Designing an antibody against a rhodanese-like protein

The target is a rhodanese-like domain-containing protein from Roseobacteraceae: MPAKMHRRAFLVGGQTAFFAVLAAPLSAQRGQVLSPSEAFDALLADTMRIIDVRSREEWQETGVGSGVWPISMHESRFAERLFASKSLSGDRQIGLICATGGRSASLLGALIRAGNSSGYADISEGMLGSGSGPGWIASGLPTVPLDVALQNMPAELA

The starting antibody Fv, with its heavy chain (HC) and light chain (LC) each numbered sequentially: VH: QVQLVESGGGSVQPGRSLRLSCEASGFTFSDYRMHWVRQPPGKGLEWVSSIRDDGSSTAYADSVKGRFTISRDNARNSLYLQMNSLRLEDTAFYYCAKGSDPNSPFFYYFDYWGQGTLVTVSS VL: QSVLTQPPSASGTPGQRVTISCSGSSSNIRYSPLYWYQQLPGTAPKLLIYRSSKRASGVPDRFSGSRSGTSASLAISGLRSEDEADYYCAAQSLTAPGQIVFGTGTKVTVL

Computed backbone of the complex, before any changes:
Amino acid sequence: MPAKMHRRAFLVGGQTAFFAVLAAPLSAQRGQVLSPSEAFDALLADTMRIIDVRSREEWQETGVGSGVWPISMHESRFAERLFASKSLSGDRQIGLICATGGRSASLLGALIRAGNSSGYADISEGMLGSGSGPGWIASGLPTVPLDVALQNMPAELA
Amino acid sequence: QVQLVESGGGSVQPGRSLRLSCEASGFTFSDYRMHWVRQPPGKGLEWVSSIRDDGSSTAYADSVKGRFTISRDNARNSLYLQMNSLRLEDTAFYYCAKGSDPNSPFFYYFDYWGQGTLVTVSS
Amino acid sequence: QSVLTQPPSASGTPGQRVTISCSGSSSNIRYSPLYWYQQLPGTAPKLLIYRSSKRASGVPDRFSGSRSGTSASLAISGLRSEDEADYYCAAQSLTAPGQIVFGTGTKVTVL
Repeated sequence: MPAKMHRRAFLVGGQTAFFAVLAAPLSAQRGQVLSPSEAFDALLADTMRIIDVRSREEWQETGVGSGVWPISMHESRFAERLFASKSLSGDRQIGLICATGGRSASLLGALIRAGNSSGYADISEGMLGSGSGPGWIASGLPTVPLDVALQNMPAELA
Repeated sequence: QVQLVESGGGSVQPGRSLRLSCEASGFTFSDYRMHWVRQPPGKGLEWVSSIRDDGSSTAYADSVKGRFTISRDNARNSLYLQMNSLRLEDTAFYYCAKGSDPNSPFFYYFDYWGQGTLVTVSS
Repeated sequence: QSVLTQPPSASGTPGQRVTISCSGSSSNIRYSPLYWYQQLPGTAPKLLIYRSSKRASGVPDRFSGSRSGTSASLAISGLRSEDEADYYCAAQSLTAPGQIVFGTGTKVTVL
């Protein structure tokens, strides 16, 4: 495997002495980013809950990941429902997933700014894939129709 | 401790009805999904029906759909199975089973079981 | 419909390790948590293993569960006469909420 991309900085004009190639340890960020397969394995092991923050139309089009709670960031009471889901989850992390990673990354950033950094992770490939990888569906992970996903949610989150 | 006590079993002819009851104690009944599982004498386990903690959703095995109805009364800590149009193949021990962690997306395992009530369908 | 297949019987002498397989479709084994139940003669089943490998409260550590691909296993190490029972694997359906599939059952005999 080619070496991981290391952050490099160049100083134009012949001054390069201060910026060596840094070995940026990926492990420093691992607790906040997971692939869909890693997140699903954590879901099965009961160490994570997963929330699909997409719109209702998107859920209807693709289905929802099996075992995933559909809680749309585009509907009213999102913050209330998200924090209730964390409370019901105890010490487990909440994995956030959207279509291609943009919304879930933005949401995680907001949670970190609000002081909630340790309870949440980003499933950055999304349902449909991104530059980070193929996504939930192309990874062959199971989906269910929206009505099945809603029936499997705790009643107080619906 | 958790207790589940089934009742209402007995012998009936095909085409008749029975109503099973399960009385629960030792846990907050209204927080948990509840289940019926049956076992023909000398045979394996077969899931029959499940009901959500608030009663809003039910599920049935294909072999009993349209004939059996699961219900619950959370004020009485009671689970019921109404069994209509009984058939010979419905002969079994019927167990009441408590679901586990209601806040898990995979909460369909049975951490406590009753001792069962026998239903015999014969002519 | 989905079927979880187990050998009808398994046997061992005291102290031996006995392994019970549970085979099914990828959706039943790979994508669903697995459970194992023990049923002693004349009694109701009890939960042994949940979430494929976690022991229920009070279950000795000589019972262990695992899974790989389309197969799962229950192992009983240090077999004892009190382990003579029927054992059932089970899985949740991924497509029909609230539905559960039991394995065909394995009778373990201690020789």

All structures and outcomes here are computed, so every effect on binding is a prediction, not a measurement.

1. Problem: How does HC R52K/N103Y, in CDR-H2 and CDR-H3, compare with the starting sequence? Solution: It ranks lower and is discarded. HC K52 keeps arginine's hydrogen bonds to the backbone of target Q151 and M153. HC Y103 retains asparagine's contacts with target R49 and L88, while also packing on P154 and hydrogen-bonding to E156. These contacts do not explain the decline, and neither substitution can be blamed alone.

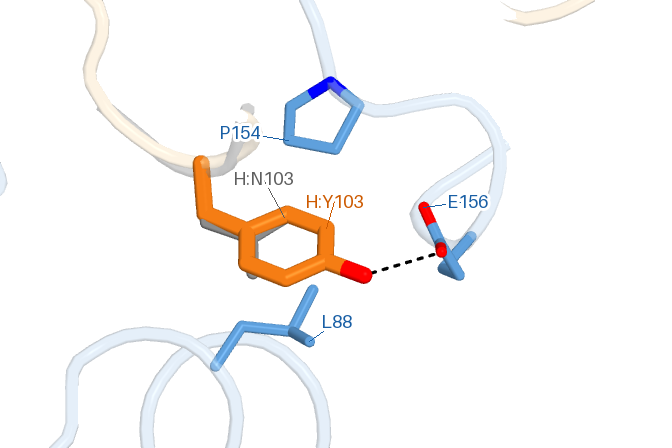
HC N103Y beside target L88, P154 and E156, with the old side chain gray, the new one orange and target residues blue. These views use one predicted model apiece and draw its polar contacts as dashes; the discussion ignores those that don't recur across predictions.

2. Problem: What does LC Y31K do in CDR-L1? Solution: It is predicted to be harmless, but offers no advantage and is not kept. Tyrosine packs against target F40 and P142 and hydrogen-bonds to the G140 backbone, whereas lysine only grazes L44. New contacts may compensate: LC L94 reaches target F40 and S66, and LC P97 reaches target V144.

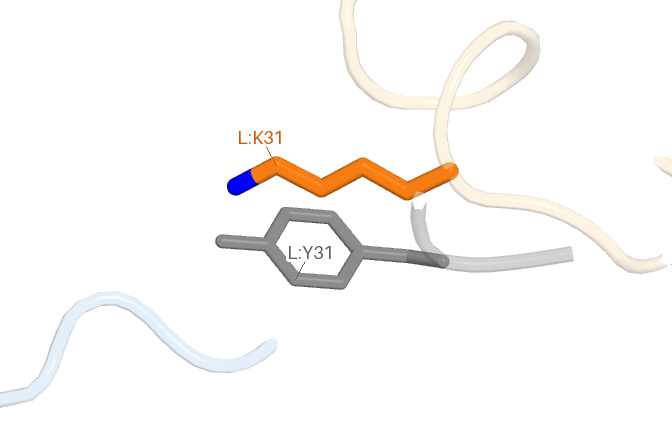
LC Y31K, with the old binder laid onto the new pose and no target residue near enough to draw.

3. Problem: HC D101E lengthens an acidic side chain in CDR-H3. How does it fare? Solution: The mutant ranks lower, so the parent sequence stays. Aspartate forms a salt bridge with target R49, but glutamate loses it and lies near the like-charged target D46. HC N103 also loses its backbone hydrogen bond to target R49. In this pose, the shorter acid seems better placed.

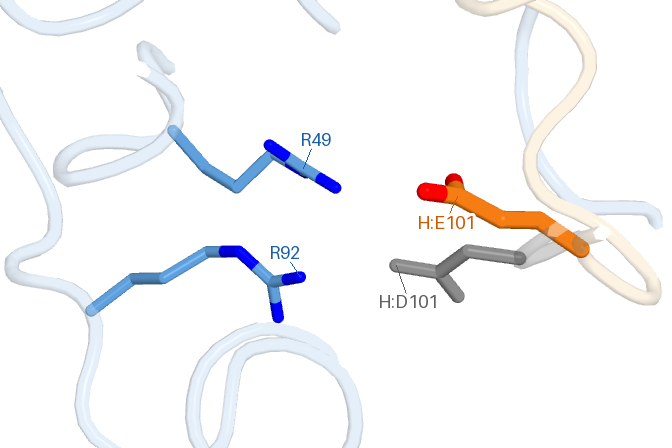
HC D101E with target R49 and R92.

4. Problem: What if that position becomes hydrophobic, with HC D101L? Solution: This is predicted to be harmful and is dropped. Leucine cannot form the salt bridge to target R49 and finds no lasting contact. New hydrogen bonds from HC R52 and N103 to the backbone of target L150 and L88, respectively, apparently fail to make up the loss.

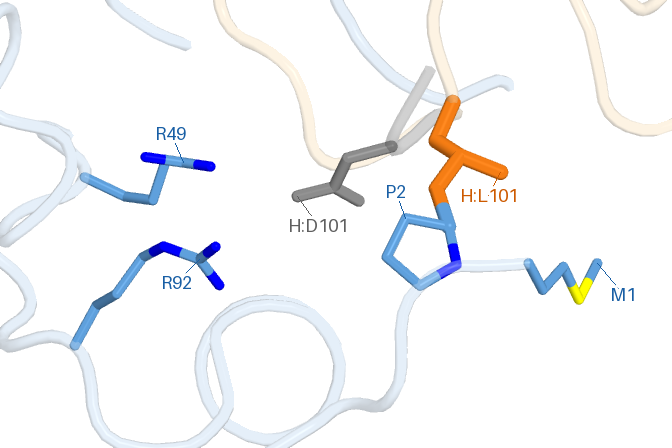
HC D101L with target M1, P2, R49 and R92.

5. Problem: How does HC Y108E, also in CDR-H3, affect the design? Solution: The ranking is about level, and the parent sequence is retained. Tyrosine's hydrogen bond to target N152 disappears, and glutamate has no stable partner. The pose moves: HC P105 trades target R49 for N152 and M153, HC S104 replaces N103 in bonding to target R49, and HC R52 releases target Q151. The gains and losses may roughly cancel.

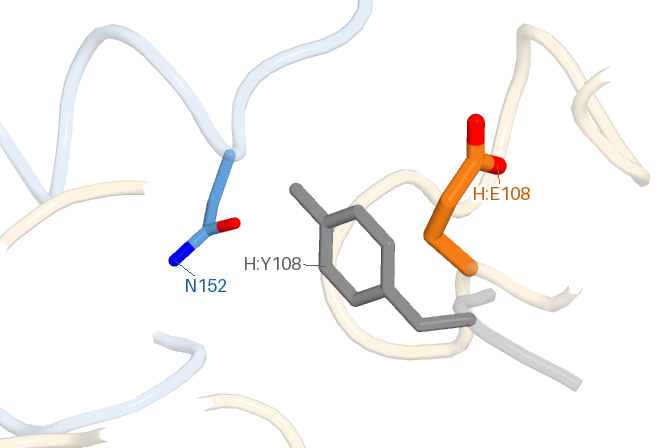
HC Y108E with target N152.

6. Problem: What follows from HC R52N in CDR-H2? Solution: The mutant ranks far lower and is set aside. Arginine donates hydrogen bonds to the backbone of target Q151 and M153, while asparagine makes no persistent contact. Since lysine preserves those bonds in mutant 1, reaching this backbone probably takes a long, positively charged side chain.

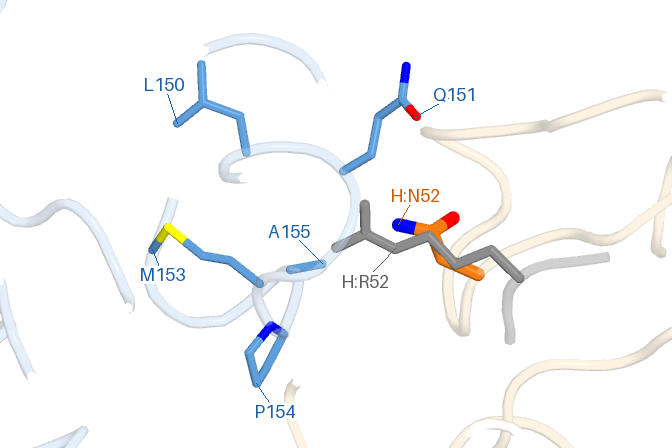
HC R52N with target L150, Q151, M153, P154 and A155.

7. Problem: How does HC S104R, in CDR-H3, perform together with LC Y31R, in CDR-L1? Solution: The pair ranks higher and becomes the parent sequence. HC S104 only brushes target R49, whereas arginine packs against N152. LC R31 gives up tyrosine's contacts with target P142 and G140, but stays on F40, adds L44 and forms a salt bridge with D41. Arginine's long stem and charged tip plausibly suit this partly hydrophobic, partly acidic helix.

The pose also changes. HC F107 settles on target L44 and D46, and the LC L94 backbone bonds to target S66. Hydrogen bonds are lost from HC R33, R52 and N103 to target Q151, M153 and R49, respectively. Neither substitution can take the credit alone.

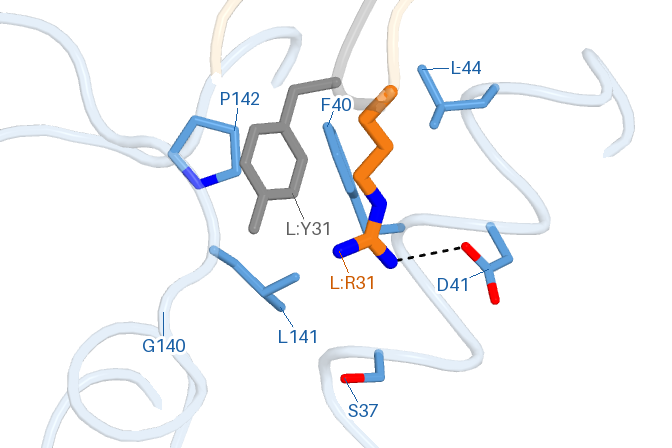
LC Y31R with target F40, D41, L44, G140 and P142.

8. Problem: What is the effect of HC S57H in CDR-H2? Solution: It is predicted to be helpful and joins the parent sequence. Serine hydrogen-bonds to target Q151, and histidine packs against that residue instead. The ring's broader surface may suit this helical glutamine better than a small hydroxyl does.

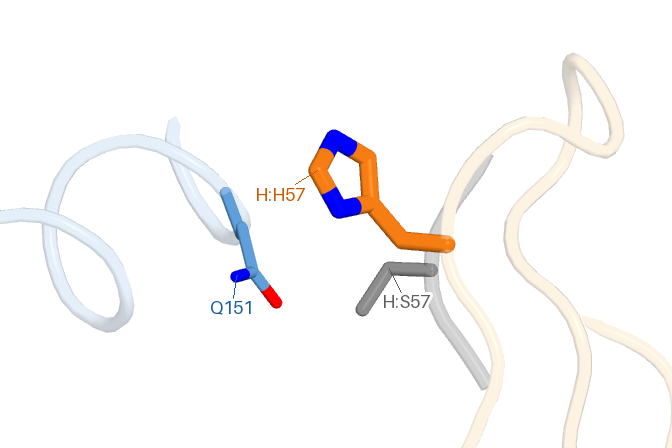
HC S57H with target Q151.

9. Problem: HC F106W enlarges an aromatic ring in CDR-H3. What results? Solution: The ranking hardly moves, and phenylalanine stays. Tryptophan keeps the packing on target L44 and G67, spreads onto F40, L43 and S66, and hydrogen-bonds to S66. Meanwhile LC R31 loses both target F40 and its salt bridge to D41. The larger ring seems to gain ground at another residue's expense.

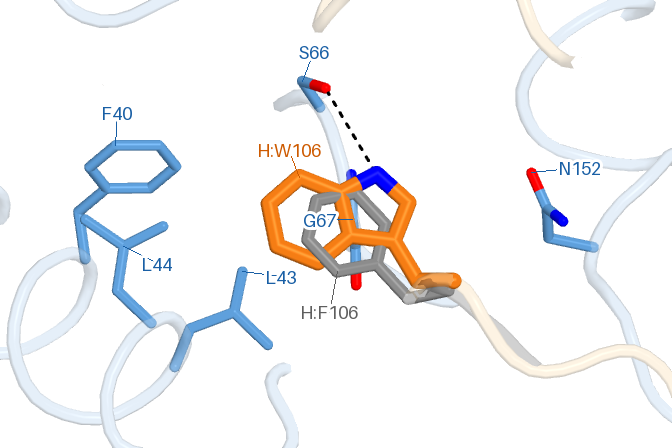
HC F106W with target F40, L43, L44, S66, G67 and N152.

10. Problem: Where does LC L94H, in CDR-L3, rank? Solution: It ranks far below the parent sequence and is not adopted. Leucine packs against target F40 and P142 while its backbone bonds to S66. Histidine still touches P142 and hydrogen-bonds to S66, but leaves F40. HC R104 also loses a hydrogen bond to the target M153 backbone. A polar ring is probably a poor match for this hydrophobic patch.

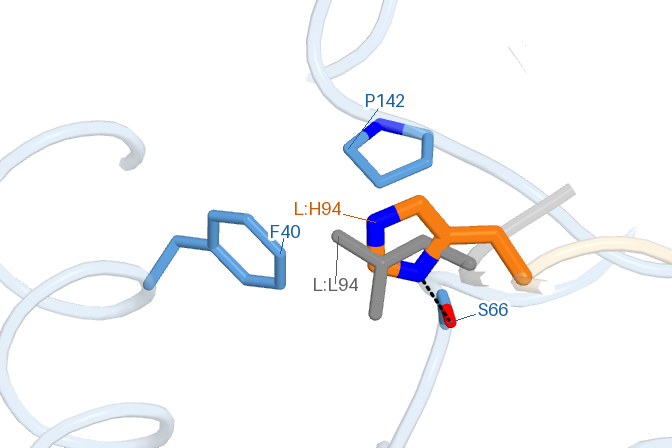
LC L94H with target F40, S66 and P142.

11. Problem: What comes of LC R31H/P97V, in CDR-L1 and CDR-L3? Solution: The combination is predicted to be harmful, so neither substitution is kept. LC H31 still packs on target F40 but lacks arginine's L44 contact and D41 salt bridge. LC V97 keeps proline's contact with target V148 and adds N152. The losses at LC position 31 may matter, but so may removing a proline that stiffens its loop, and this mutant cannot separate them.

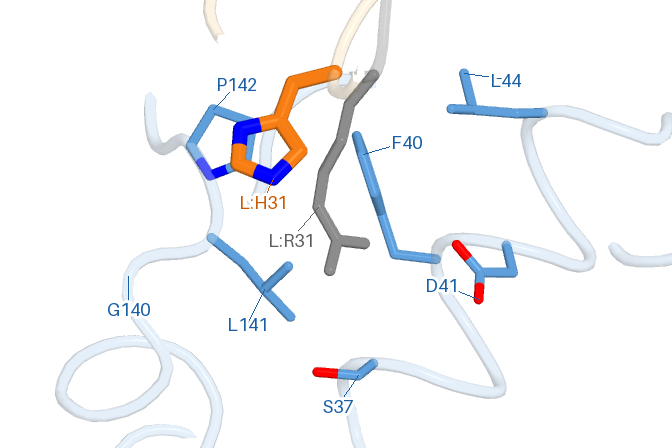
LC R31H with target F40, D41, L44 and P142.

12. Problem: How does LC L94N in CDR-L3 compare with the parent sequence? Solution: It ranks much lower, and leucine remains. Asparagine abandons target F40, P142 and S66 for V144, and the binder shifts. HC R52 loses its bond to target Q151. HC R104 leaves target M153 and forms a salt bridge with D46, but lies near the positive R49 and R92. Together with mutant 10, this suggests that a hydrophobic side chain at LC position 94 helps anchor the interface.

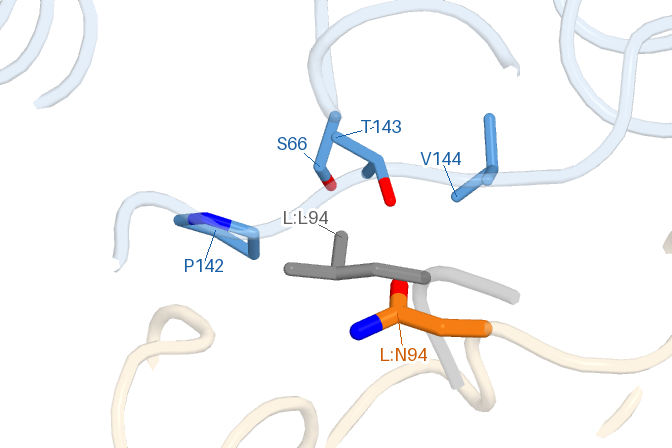
LC L94N with target S66, P142, T143 and V144, the old binder laid onto the new pose.

13. Problem: What does HC R33P do in CDR-H1? Solution: It lowers the ranking and is left out. In the parent sequence, arginine hydrogen-bonds to target N152. Proline has no donor and makes no lasting contact, and HC Y108 loses its own bond to that asparagine. The likely cost is the loss of these polar links, though proline may also strain the loop.

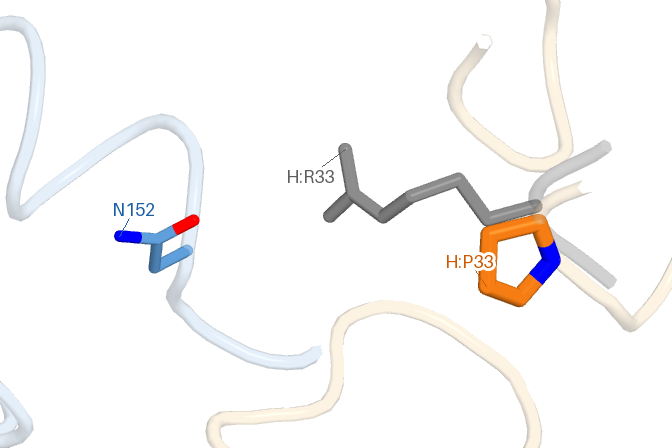
HC R33P with target N152.

14. Problem: How does HC D101E in CDR-H3 fare in the current parent sequence? Solution: This time it ranks higher and is kept. Unlike in mutant 3, the aspartate has no salt bridge to lose. Glutamate again lies near the acidic target D46, so its own contacts do not explain the gain.

A rearranged loop may be responsible. HC N103 now packs on target P154, and HC R104 exchanges its earlier hydrogen bond to target M153 for one between the two backbones. HC F106 trades target L44 for S66, and HC F107 leaves target D46. The same substitution can have opposite effects in different poses.

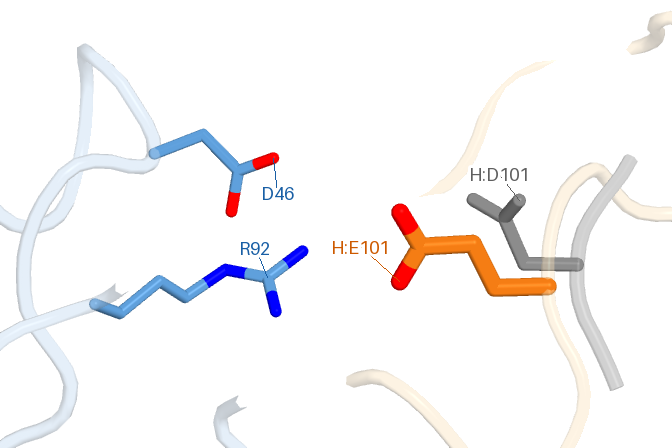
HC D101E with target D46 and R92.

The best design carries HC S57H/D101E/S104R and LC Y31R. It ranks far higher than the start, and its interface is predicted with confidence.

Final sequence: VH: QVQLVESGGGSVQPGRSLRLSCEASGFTFSDYRMHWVRQPPGKGLEWVSSIRDDGSHTAYADSVKGRFTISRDNARNSLYLQMNSLRLEDTAFYYCAKGSEPNRPFFYYFDYWGQGTLVTVSS VL: QSVLTQPPSASGTPGQRVTISCSGSSSNIRRSPLYWYQQLPGTAPKLLIYRSSKRASGVPDRFSGSRSGTSASLAISGLRSEDEADYYCAAQSLTAPGQIVFGTGTKVTVL

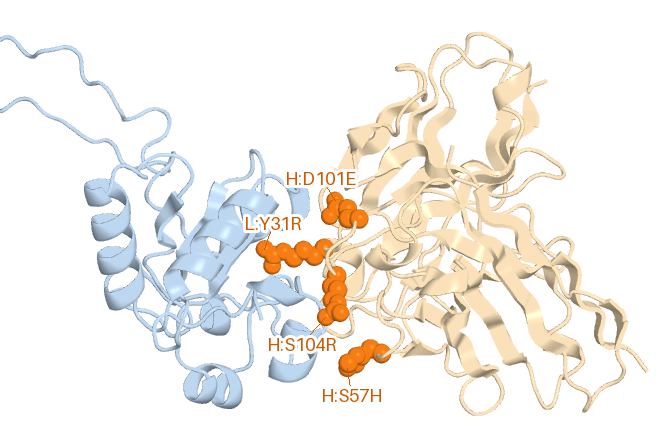
The whole final complex, with the target pale blue, the binder pale orange and the side chains that differ from the start as orange spheres.

Around the target helix bearing F40 and L44, the predictions favor hydrophobic packing bordered by positive charges. LC L94 covers target F40 and P142, LC P33 rests on target L44, and the aromatic HC F106 and F107 together span target L43, L44, S66 and G67. LC R31 and R51 pair with target D41 and D46, respectively. Of these positions, LC 94 has the clearest evidence, while LC P33, LC R51 and HC F107 are never varied.

Along target Q151 to P154, the predictions favor long hydrogen-bond donors at HC positions 33 and 52 and a histidine ring at HC position 57. HC R104 packs on target N152 and M153, though its benefit is seen only alongside LC R31. HC position 101 depends on the pose, with aspartate preferred while it pairs with target R49 and glutamate once that bridge is gone.

The substitutions to avoid, by these predictions, are polar residues at LC position 94, a short side chain at HC position 52 and proline at HC position 33. Extra contacts, such as those of tryptophan at HC position 106, are not enough by themselves to raise the ranking.